The surface covered by this nanobody lay mostly on the strands of its target, a HigB family toxin from a type II toxin-antitoxin system of Flavobacteriaceae. It combined exposed aliphatic and aromatic side chains with polar and charged ones, and extended to a neighbouring loop and helix. All structures and all gains, losses and ties described here were computed, not measured.

Target sequence: MRLTNKKILEKLKRKNRGNIPLTKAIDQLIKDINDNNWKNQTELNKTRKDADNVHSDGFYFFNINIHRTMILIEFDDNEATAV

Starting nanobody: QVQLVESGGGLVQTGDSLRLSCAASGRTDGTLMLGWFRQAPGKERELVAAIFMRSGSPYYADFAKGRFTISRDNAKNMLYLRMSSLKPEDTAVYYCAALSERYVGGRKEYYYYWGQGTQVTVSS

Structure prediction before any mutation:
Amino acid sequence: MRLTNKKILEKLKRKNRGNIPLTKAIDQLIKDINDNNWKNQTELNKTRKDADNVHSDGFYFFNINIHRTMILIEFDDNEATAV
Amino acid sequence: QVQLVESGGGLVQTGDSLRLSCAASGRTDGTLMLGWFRQAPGKERELVAAIFMRSGSPYYADFAKGRFTISRDNAKNMLYLRMSSLKPEDTAVYYCAALSERYVGGRKEYYYYWGQGTQVTVSS
Repeated sequence: MRLTNKKILEKLKRKNRGNIPLTKAIDQLIKDINDNNWKNQTELNKTRKDADNVHSDGFYFFNINIHRTMILIEFDDNEATAV
Repeated sequence: QVQLVESGGGLVQTGDSLRLSCAASGRTDGTLMLGWFRQAPGKERELVAAIFMRSGSPYYADFAKGRFTISRDNAKNMLYLRMSSLKPEDTAVYYCAALSERYVGGRKEYYYYWGQGTQVTVSS
């Protein structure tokens, strides 16, 4: 699925360069989004069990090490946006 | 385009309750989420609680569940965070935030608007 607004994730990586587990987790999230075409939450959770679904307005929270990252997912458009 | 002003912070003791307020002004159309973030010294800013504007559904970080309550007064353009059972770990600057969408040149763009923050200090 197409990931947009990645600058937020890249900024988090830059601010935390010494935290290798965090930067690796960010890279893995980006890869998982780009490598998959999830059609619904059930498919998403098969790949990303840490996706905390609020169901509200298409927002999902992902665990990035000890952090949470909010991603807006539009399944019908095959698009994810880091916010 | 959105102005946010926090209030209600202060010095309290472990176990106390505190209510933070956020006054929103300016253009509020296109707002997707209103929320509270916090930042302790040497740590990243983290989401505490949010209200998603289309559904009205609240979200809470794990550390906030059962202790904090987010609420909104639409008539007054106010966002509140009631914090109870406060712990020293809750010591931080608390920020009110709005996530907005708008179209620039036919493209959807996303912006955060931030207040200046209010300090909450919880002593042992």

Residues were numbered sequentially along each chain, without an antibody numbering scheme. Each candidate was built on, and compared with, the best design so far, called the reference.

The first mutation, Tyr59Leu in CDR2, seemed to diminish predicted affinity. The binder's tyrosine had rested against target Val54 and Phe61 and formed a hydrogen bond with target Arg68. Leucine kept the hydrophobic character but offered neither the ring nor the hydroxyl, which may have loosened the fit. The candidate could not be placed reliably on the target, so its own contacts were unknown, and the starting design remained the reference.

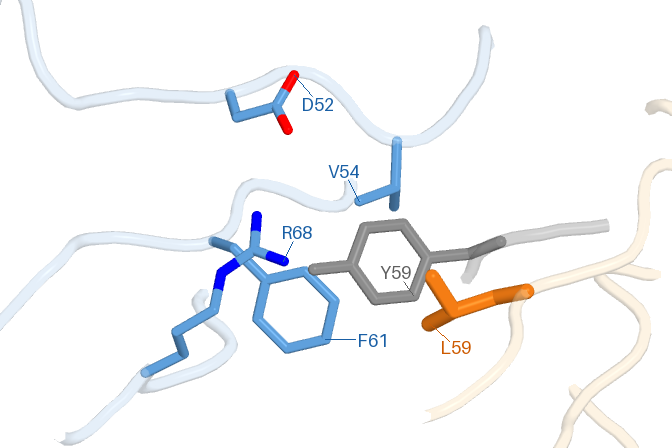
Tyr59Leu near target Asp52, Val54, Phe61 and Arg68, with the old side chain in gray, the new one in orange and target residues in blue, as in all the close-ups. The close-ups each come from a single predicted structure, whose polar contacts are dashed; the text follows the consensus of the predictions, so the two can differ.

Benchmarked against the reference, the Leu99Tyr candidate ranked lower for predicted binding. This CDR3 leucine had lain against target Phe59 and Val83, a nonpolar pair well suited to it. No dependable binding mode emerged with tyrosine. The longer, stiffer side chain was perhaps hard to accommodate among the binder residues then around it, and the mutation was set aside.

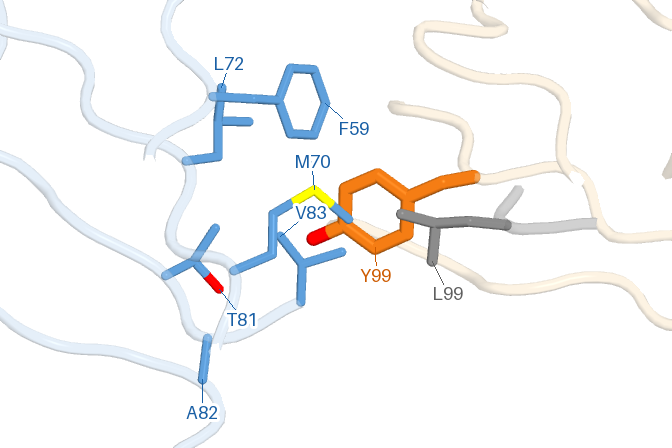
Leu99Tyr with target Phe59, Met70, Leu72, Thr81, Ala82 and Val83.

Candidate Phe52Trp behaved in the model as a severely compromised binder. The phenylalanine, in CDR2, had sat in the thick of the interface, touching target Val54, Asp57, Phe59, Phe61 and Met70. With tryptophan the position of the nanobody became uncertain. A site with so many neighbours probably had little room for a second ring, and phenylalanine stayed.

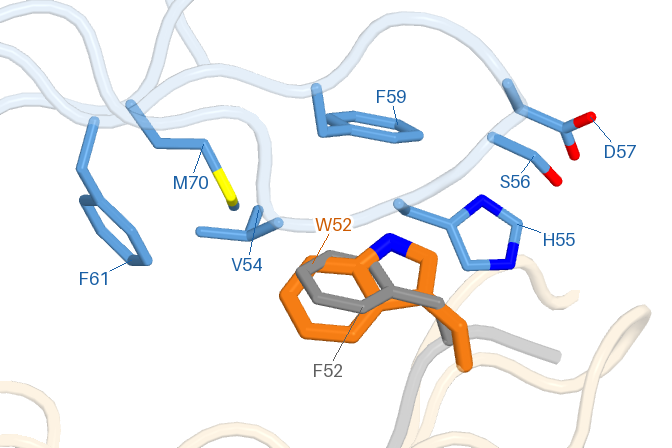
Phe52Trp among target Val54, His55, Ser56, Asp57, Phe59, Phe61 and Met70.

Met33Phe and Leu99Tyr, made together, appeared to boost predicted binding. In CDR1, Met33 had reached only target Met70, whereas Phe33 also met target Phe59 and Val83. Tyr99 kept the leucine's partners, the same Phe59 and Val83, so both new rings gathered on one hydrophobic patch. Nearby, binder Tyr110 gave up its contact with target Val83 and gained a hydrogen bond to target Glu74.

Since Leu99Tyr had scored poorly alone, Phe33 either supplied the gain or created a setting in which the tyrosine fitted. Met33Phe was never tried by itself, which left the question open. The double mutant became the reference.

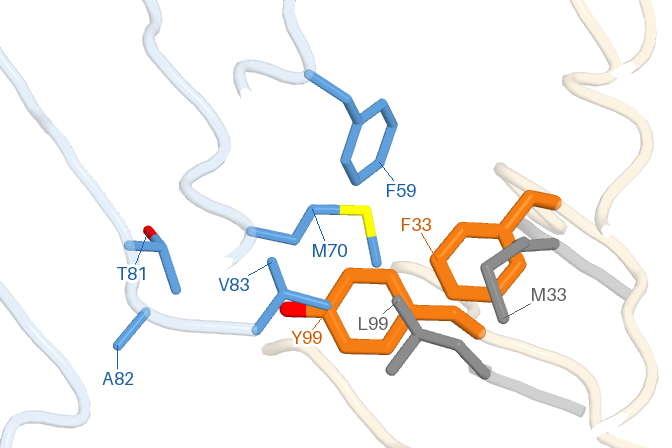
Met33Phe and Leu99Tyr against target Phe59, Met70, Thr81, Ala82 and Val83.

The candidate carrying Lys108Leu and Tyr110Leu was expected to bind much less tightly than the reference. Both CDR3 residues had engaged target Glu74, the lysine through a salt bridge and the tyrosine through a hydrogen bond, and the tyrosine had also covered target Leu72 and Thr81. Two leucines could offer the carboxylate no polar partner, a plausible cost, although the loss could not be divided between them. The model found no convincing complex, and both were discarded.

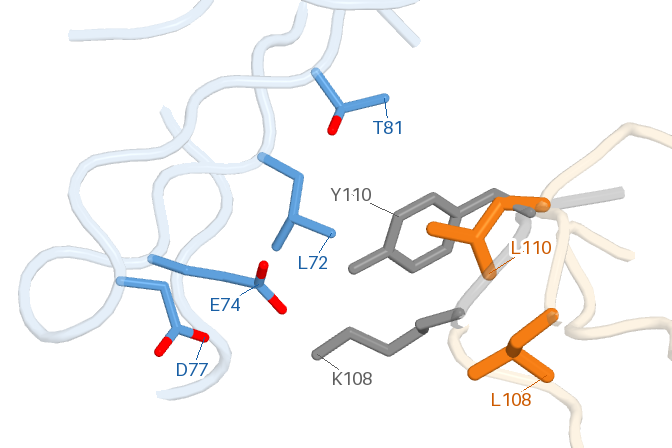
Lys108Leu and Tyr110Leu beside target Leu72, Glu74, Asp77 and Thr81.

Per the model, Phe52Gly probably impaired recognition of the target severely. In the current reference the ring contacted target Val54, Asp57, Phe59 and Met70. Glycine removed it altogether, and no trustworthy pose remained. Taken with the tryptophan result, this suggested a space that needed filling but tolerated little extra bulk. Phe52 was retained.

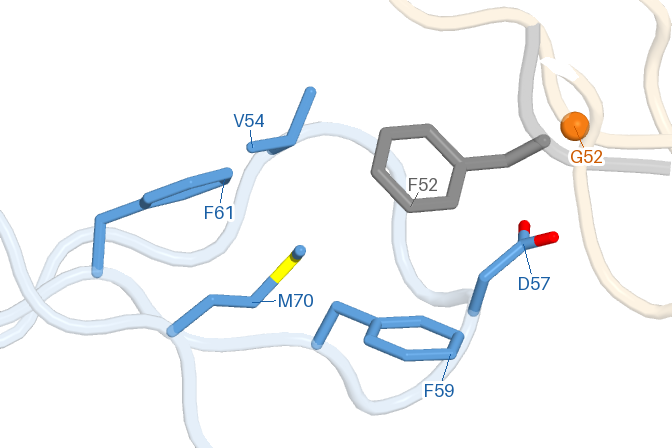
Phe52Gly, overlaid on the reference pose, with target Val54, Asp57, Phe59, Phe61 and Met70.

Leu32Ala, in CDR1, seemed to diminish predicted affinity sharply. The leucine had just one partner, target Phe59, yet shortening it to a methyl group left the binding mode unresolved. Alanine was presumably too short to cover that aromatic ring, so a short contact list was no sign that a residue could be spared. The reference was unchanged.

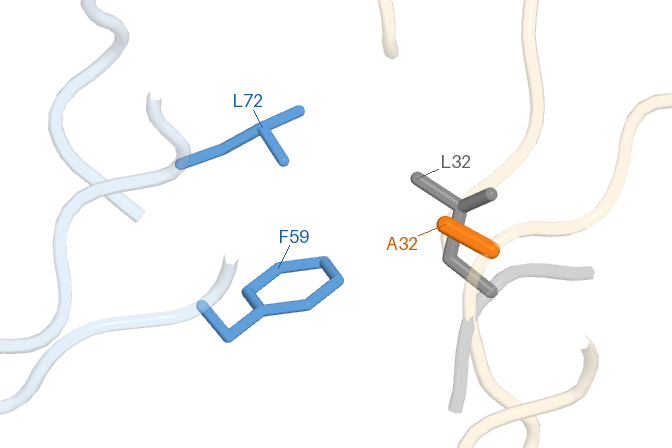
Leu32Ala near target Phe59 and Leu72.

Set against the reference, Tyr110Phe ranked about equally for predicted binding. Phenylalanine preserved the packing on target Leu72 and Thr81 and lost the hydrogen bond to target Glu74. The hydroxyl therefore looked dispensable, at least with binder Lys108 available to the same carboxylate. The earlier double leucine result more likely reflected loss of the ring, the lysine or both. With no gain to carry forward, Tyr110 stayed.

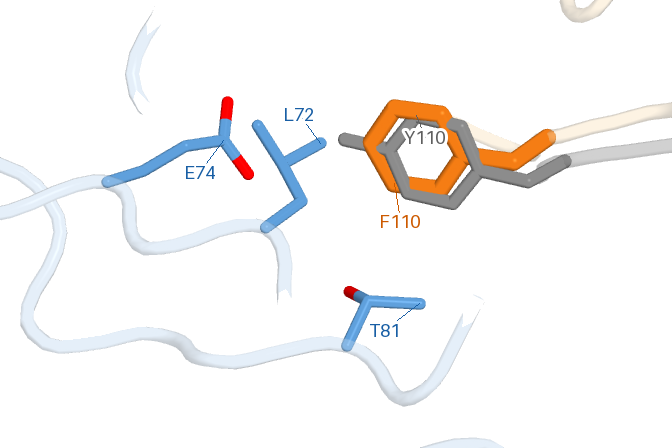
Tyr110Phe beside target Leu72, Glu74 and Thr81.

The CDR2 candidate combining Met53Tyr and Ser55His behaved in the model as a compromised binder. Met53 had only grazed target Asp57, and Tyr53 found no lasting partner. Binder Ser55 had hydrogen-bonded to that aspartate through both backbone and side chain, while the histidine replacing it merely leaned on target His55.

Other contacts went too: binder Phe52 left target Asp57, binder Arg54 lost a backbone hydrogen bond to it, and binder Ser57 parted from target His55. The loop had apparently surrendered polar contacts without gaining new ones, though neither mutation could be blamed individually. The pair was dropped.

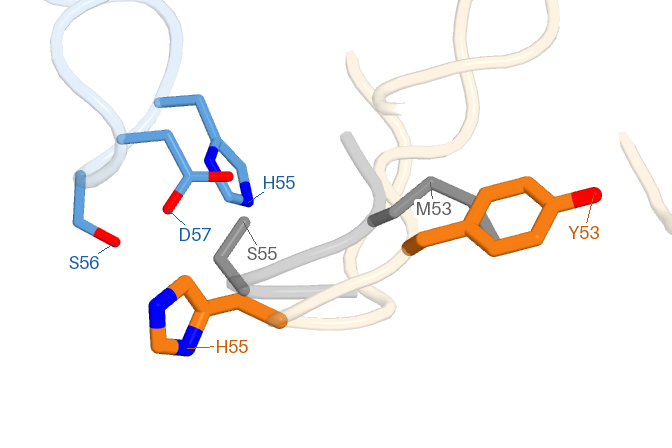
Met53Tyr and Ser55His next to target His55, Ser56 and Asp57.

Ser57Tyr together with Tyr59Thr appeared to be neutral for predicted binding. Binder Tyr57 kept the serine's contact with target His55 and added a hydrogen bond to it. Binder Thr59 still touched target Phe61 but no longer reached Val54. A gain at one position may have offset a loss at the other, or both effects may have been small. Tyrosine at binder position 59 was evidently replaceable in this setting, but the reference stood.

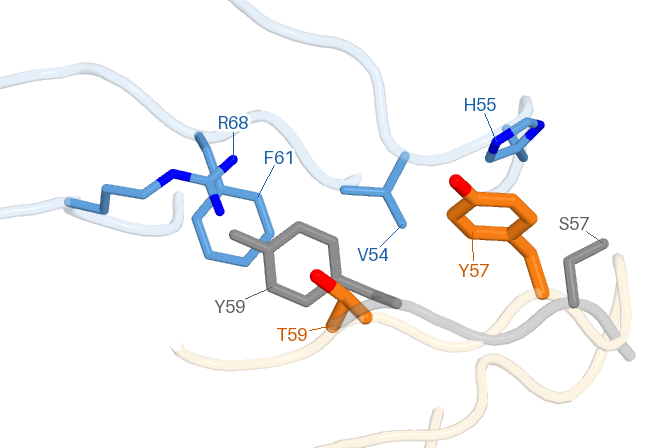
Ser57Tyr and Tyr59Thr with target Val54, His55, Phe61 and Arg68.

The Arg54Ser candidate was expected to bind less tightly than the reference. This CDR2 arginine had lain along target Asp57 and made hydrogen bonds with it involving the backbone. Serine only brushed target Ser56 and Asp57, and farther away binder Tyr110 lost touch with target Thr81. A long, positive side chain likely suited this acidic loop better than a short, neutral one, and arginine was kept.

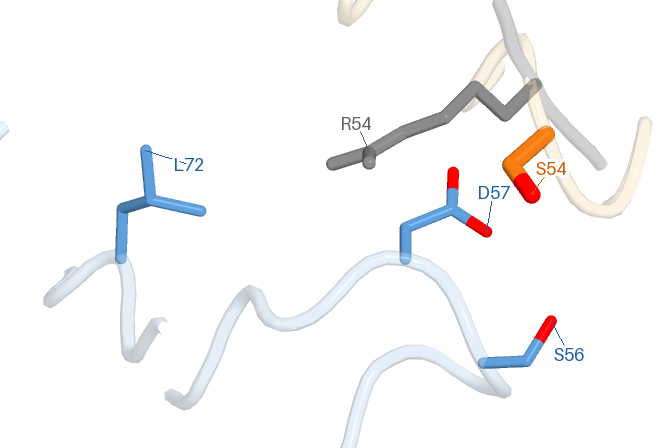
Arg54Ser with target Ser56, Asp57 and Leu72.

Per the model, Ser57Asn probably left recognition of the target intact. The binder's asparagine rested against target His55 just as the serine had, and its amide added no hydrogen bond to the target. The mutation was not adopted.

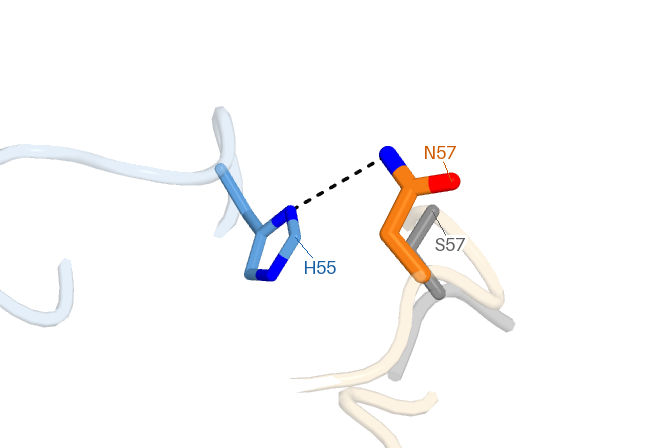
Ser57Asn beside target His55.

Ser57Thr seemed to leave predicted affinity intact as well. The extra methyl group brought no new partner, and the contact with target His55 persisted. Binder position 57 thus looked permissive toward small polar residues, and serine remained in the reference.

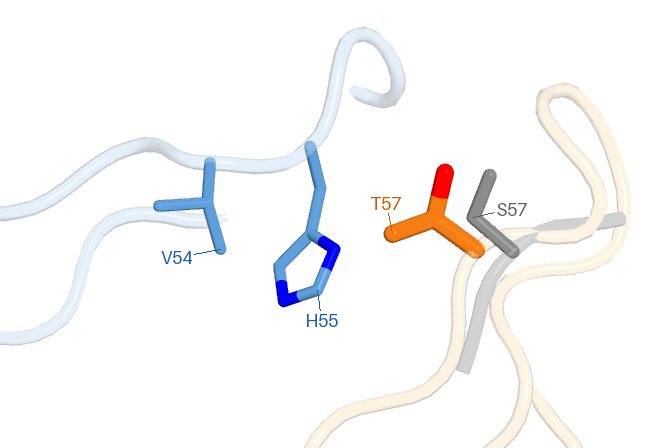
Ser57Thr near target Val54 and His55.

Benchmarked against the reference, Ser55Asp ranked higher for predicted binding. The binder's serine had hydrogen-bonded to target Asp57, whereas the aspartate packed against target His55 and formed a hydrogen bond with it. Binder Arg54 exchanged a backbone hydrogen bond to target Asp57 for a salt bridge with it and a hydrogen bond to target Ser56. Binder Phe52 lost contact with target Asp57, and in the framework Glu44 shifted its packing from target Lys15 to Leu12.

The benefit plausibly came from better matched partners, with a carboxylate facing the target's histidine and an arginine facing its aspartate. The earlier candidate with histidine here had also turned toward target His55, but had gained neither interaction. Ser55Asp joined the reference.

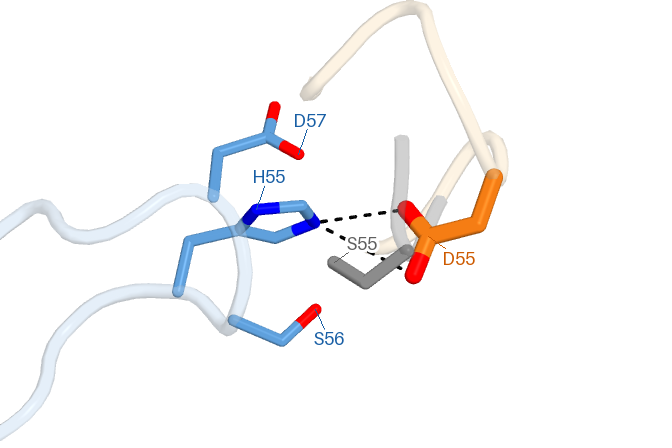
Ser55Asp next to target His55, Ser56 and Asp57.

Candidate Leu32Thr behaved in the model as a badly compromised binder. Threonine still touched target Phe59, as leucine had, so the list of partners did not explain the drop. Alongside the alanine result, it suggested that this position needed leucine's reach and nonpolar bulk, which a shorter, partly polar residue could not supply. Leu32 stayed.

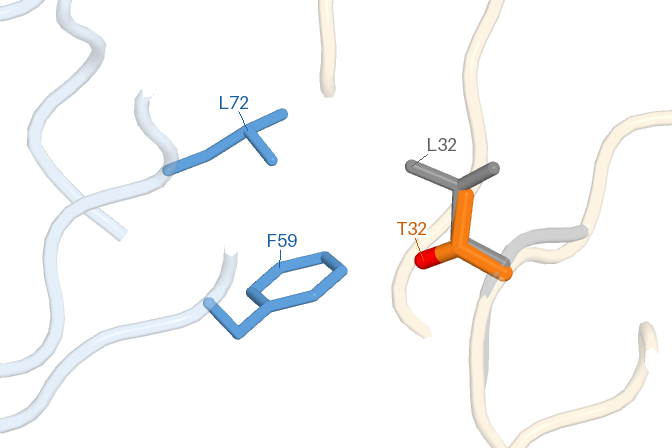
Leu32Thr near target Phe59 and Leu72.

Asp55Gly appeared to compromise predicted binding heavily. It removed the binder side chain that had packed against and hydrogen-bonded to target His55, and the complex could no longer be modelled with confidence. Glycine may also have made CDR2 more flexible, unsettling the neighbouring contacts. The aspartate was retained.

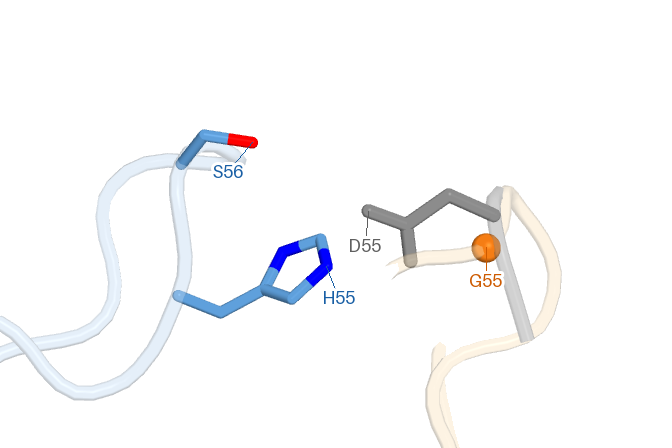
Asp55Gly, overlaid on the reference pose, with target His55 and Ser56.

The candidate with Tyr59Phe and Tyr99His was expected to bind far less tightly than the reference. Binder Tyr59 had contacted target Val54 and Phe61 and hydrogen-bonded to Arg68, a bond that phenylalanine could not make. Binder Tyr99 had covered target Phe59 and Val83, a nonpolar patch probably less suited to a smaller, more polar histidine. No reliable pose was available to separate these effects, and both tyrosines were kept.

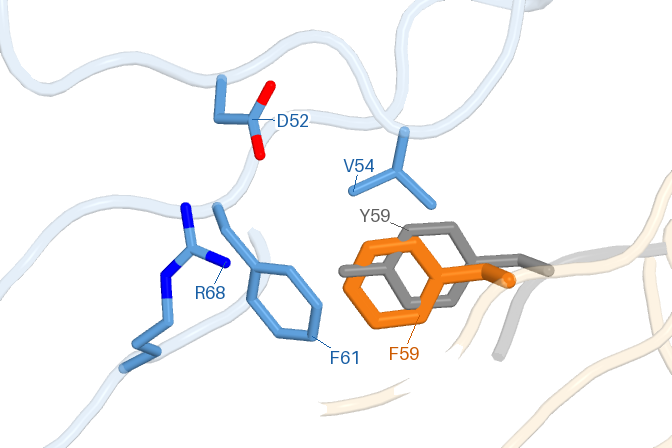
The Tyr59Phe site with target Asp52, Val54, Phe61 and Arg68.

Per the model, Tyr112Met in CDR3 probably enhanced recognition of the target greatly. The tyrosine had packed against target Val83, which methionine scarcely reached, so direct contacts did not account for the gain. Elsewhere, binder Arg107 was no longer close to target Arg2. A more flexible side chain may have let CDR3 settle in a way that eased this repulsion between positive charges, but the link was only an inference. The mutation was carried forward.

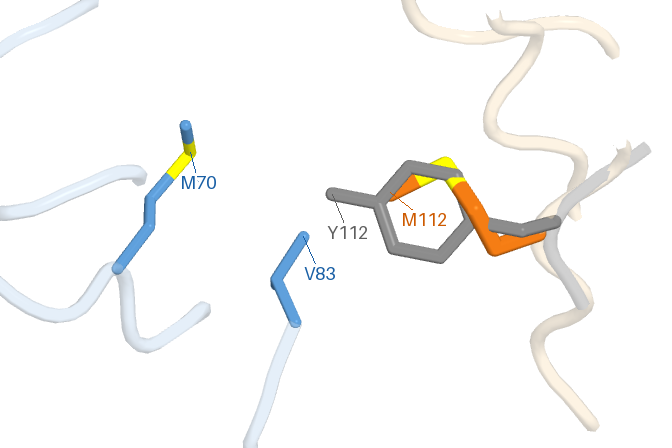
Tyr112Met near target Met70 and Val83.

That candidate was the best design overall. It differed from the start by Met33Phe, Ser55Asp, Leu99Tyr and Tyr112Met, ranked far above it for predicted binding, and had a confidently modelled interface.

Final nanobody: QVQLVESGGGLVQTGDSLRLSCAASGRTDGTLFLGWFRQAPGKERELVAAIFMRDGSPYYADFAKGRFTISRDNAKNMLYLRMSSLKPEDTAVYYCAAYSERYVGGRKEYYMYWGQGTQVTVSS

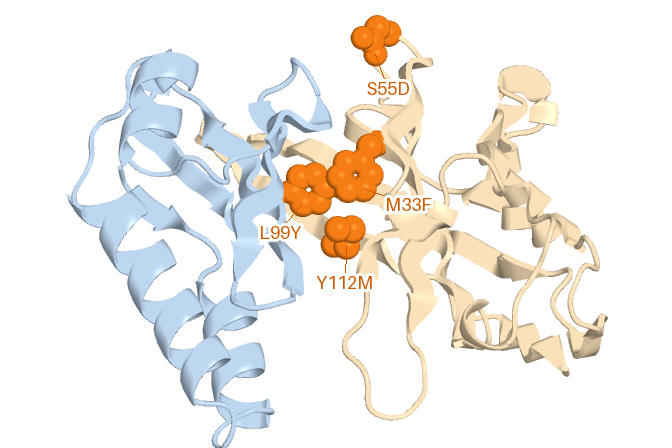
The whole final complex, with the target in pale blue, the binder in pale orange and the side chains that differ from the start as orange spheres.

The predictions favored, above all, well fitted hydrophobic cover for the target's Val54, Phe59, Met70 and Val83. On the binder this meant leucine at 32, phenylalanine at 52, and Phe33 paired with Tyr99. Around that core they favored complementary polar groups: binder Asp55 for target His55, and binder Arg54 for target Ser56 and Asp57. Binder Lys108 faced target Glu74, beside a ring at 110, either tyrosine or phenylalanine, over target Leu72 and Thr81.

Binder Tyr59 served target Val54, Phe61 and Arg68, although threonine was tolerated there together with Tyr57. Position 57 also accepted small polar residues, and methionine was preferred to tyrosine at 112. The framework's Leu47 met target Phe61 and its Glu44 met target Leu12, Lys15 and Asn16, but neither was varied.

The predictions argued against shrinking binder Leu32, Arg54 or Asp55, replacing Phe52 with something larger or much smaller, introducing Tyr99 without Phe33, and turning Lys108 and Tyr110 into leucines together. More tentatively, they favored keeping positive charge away from target Arg2.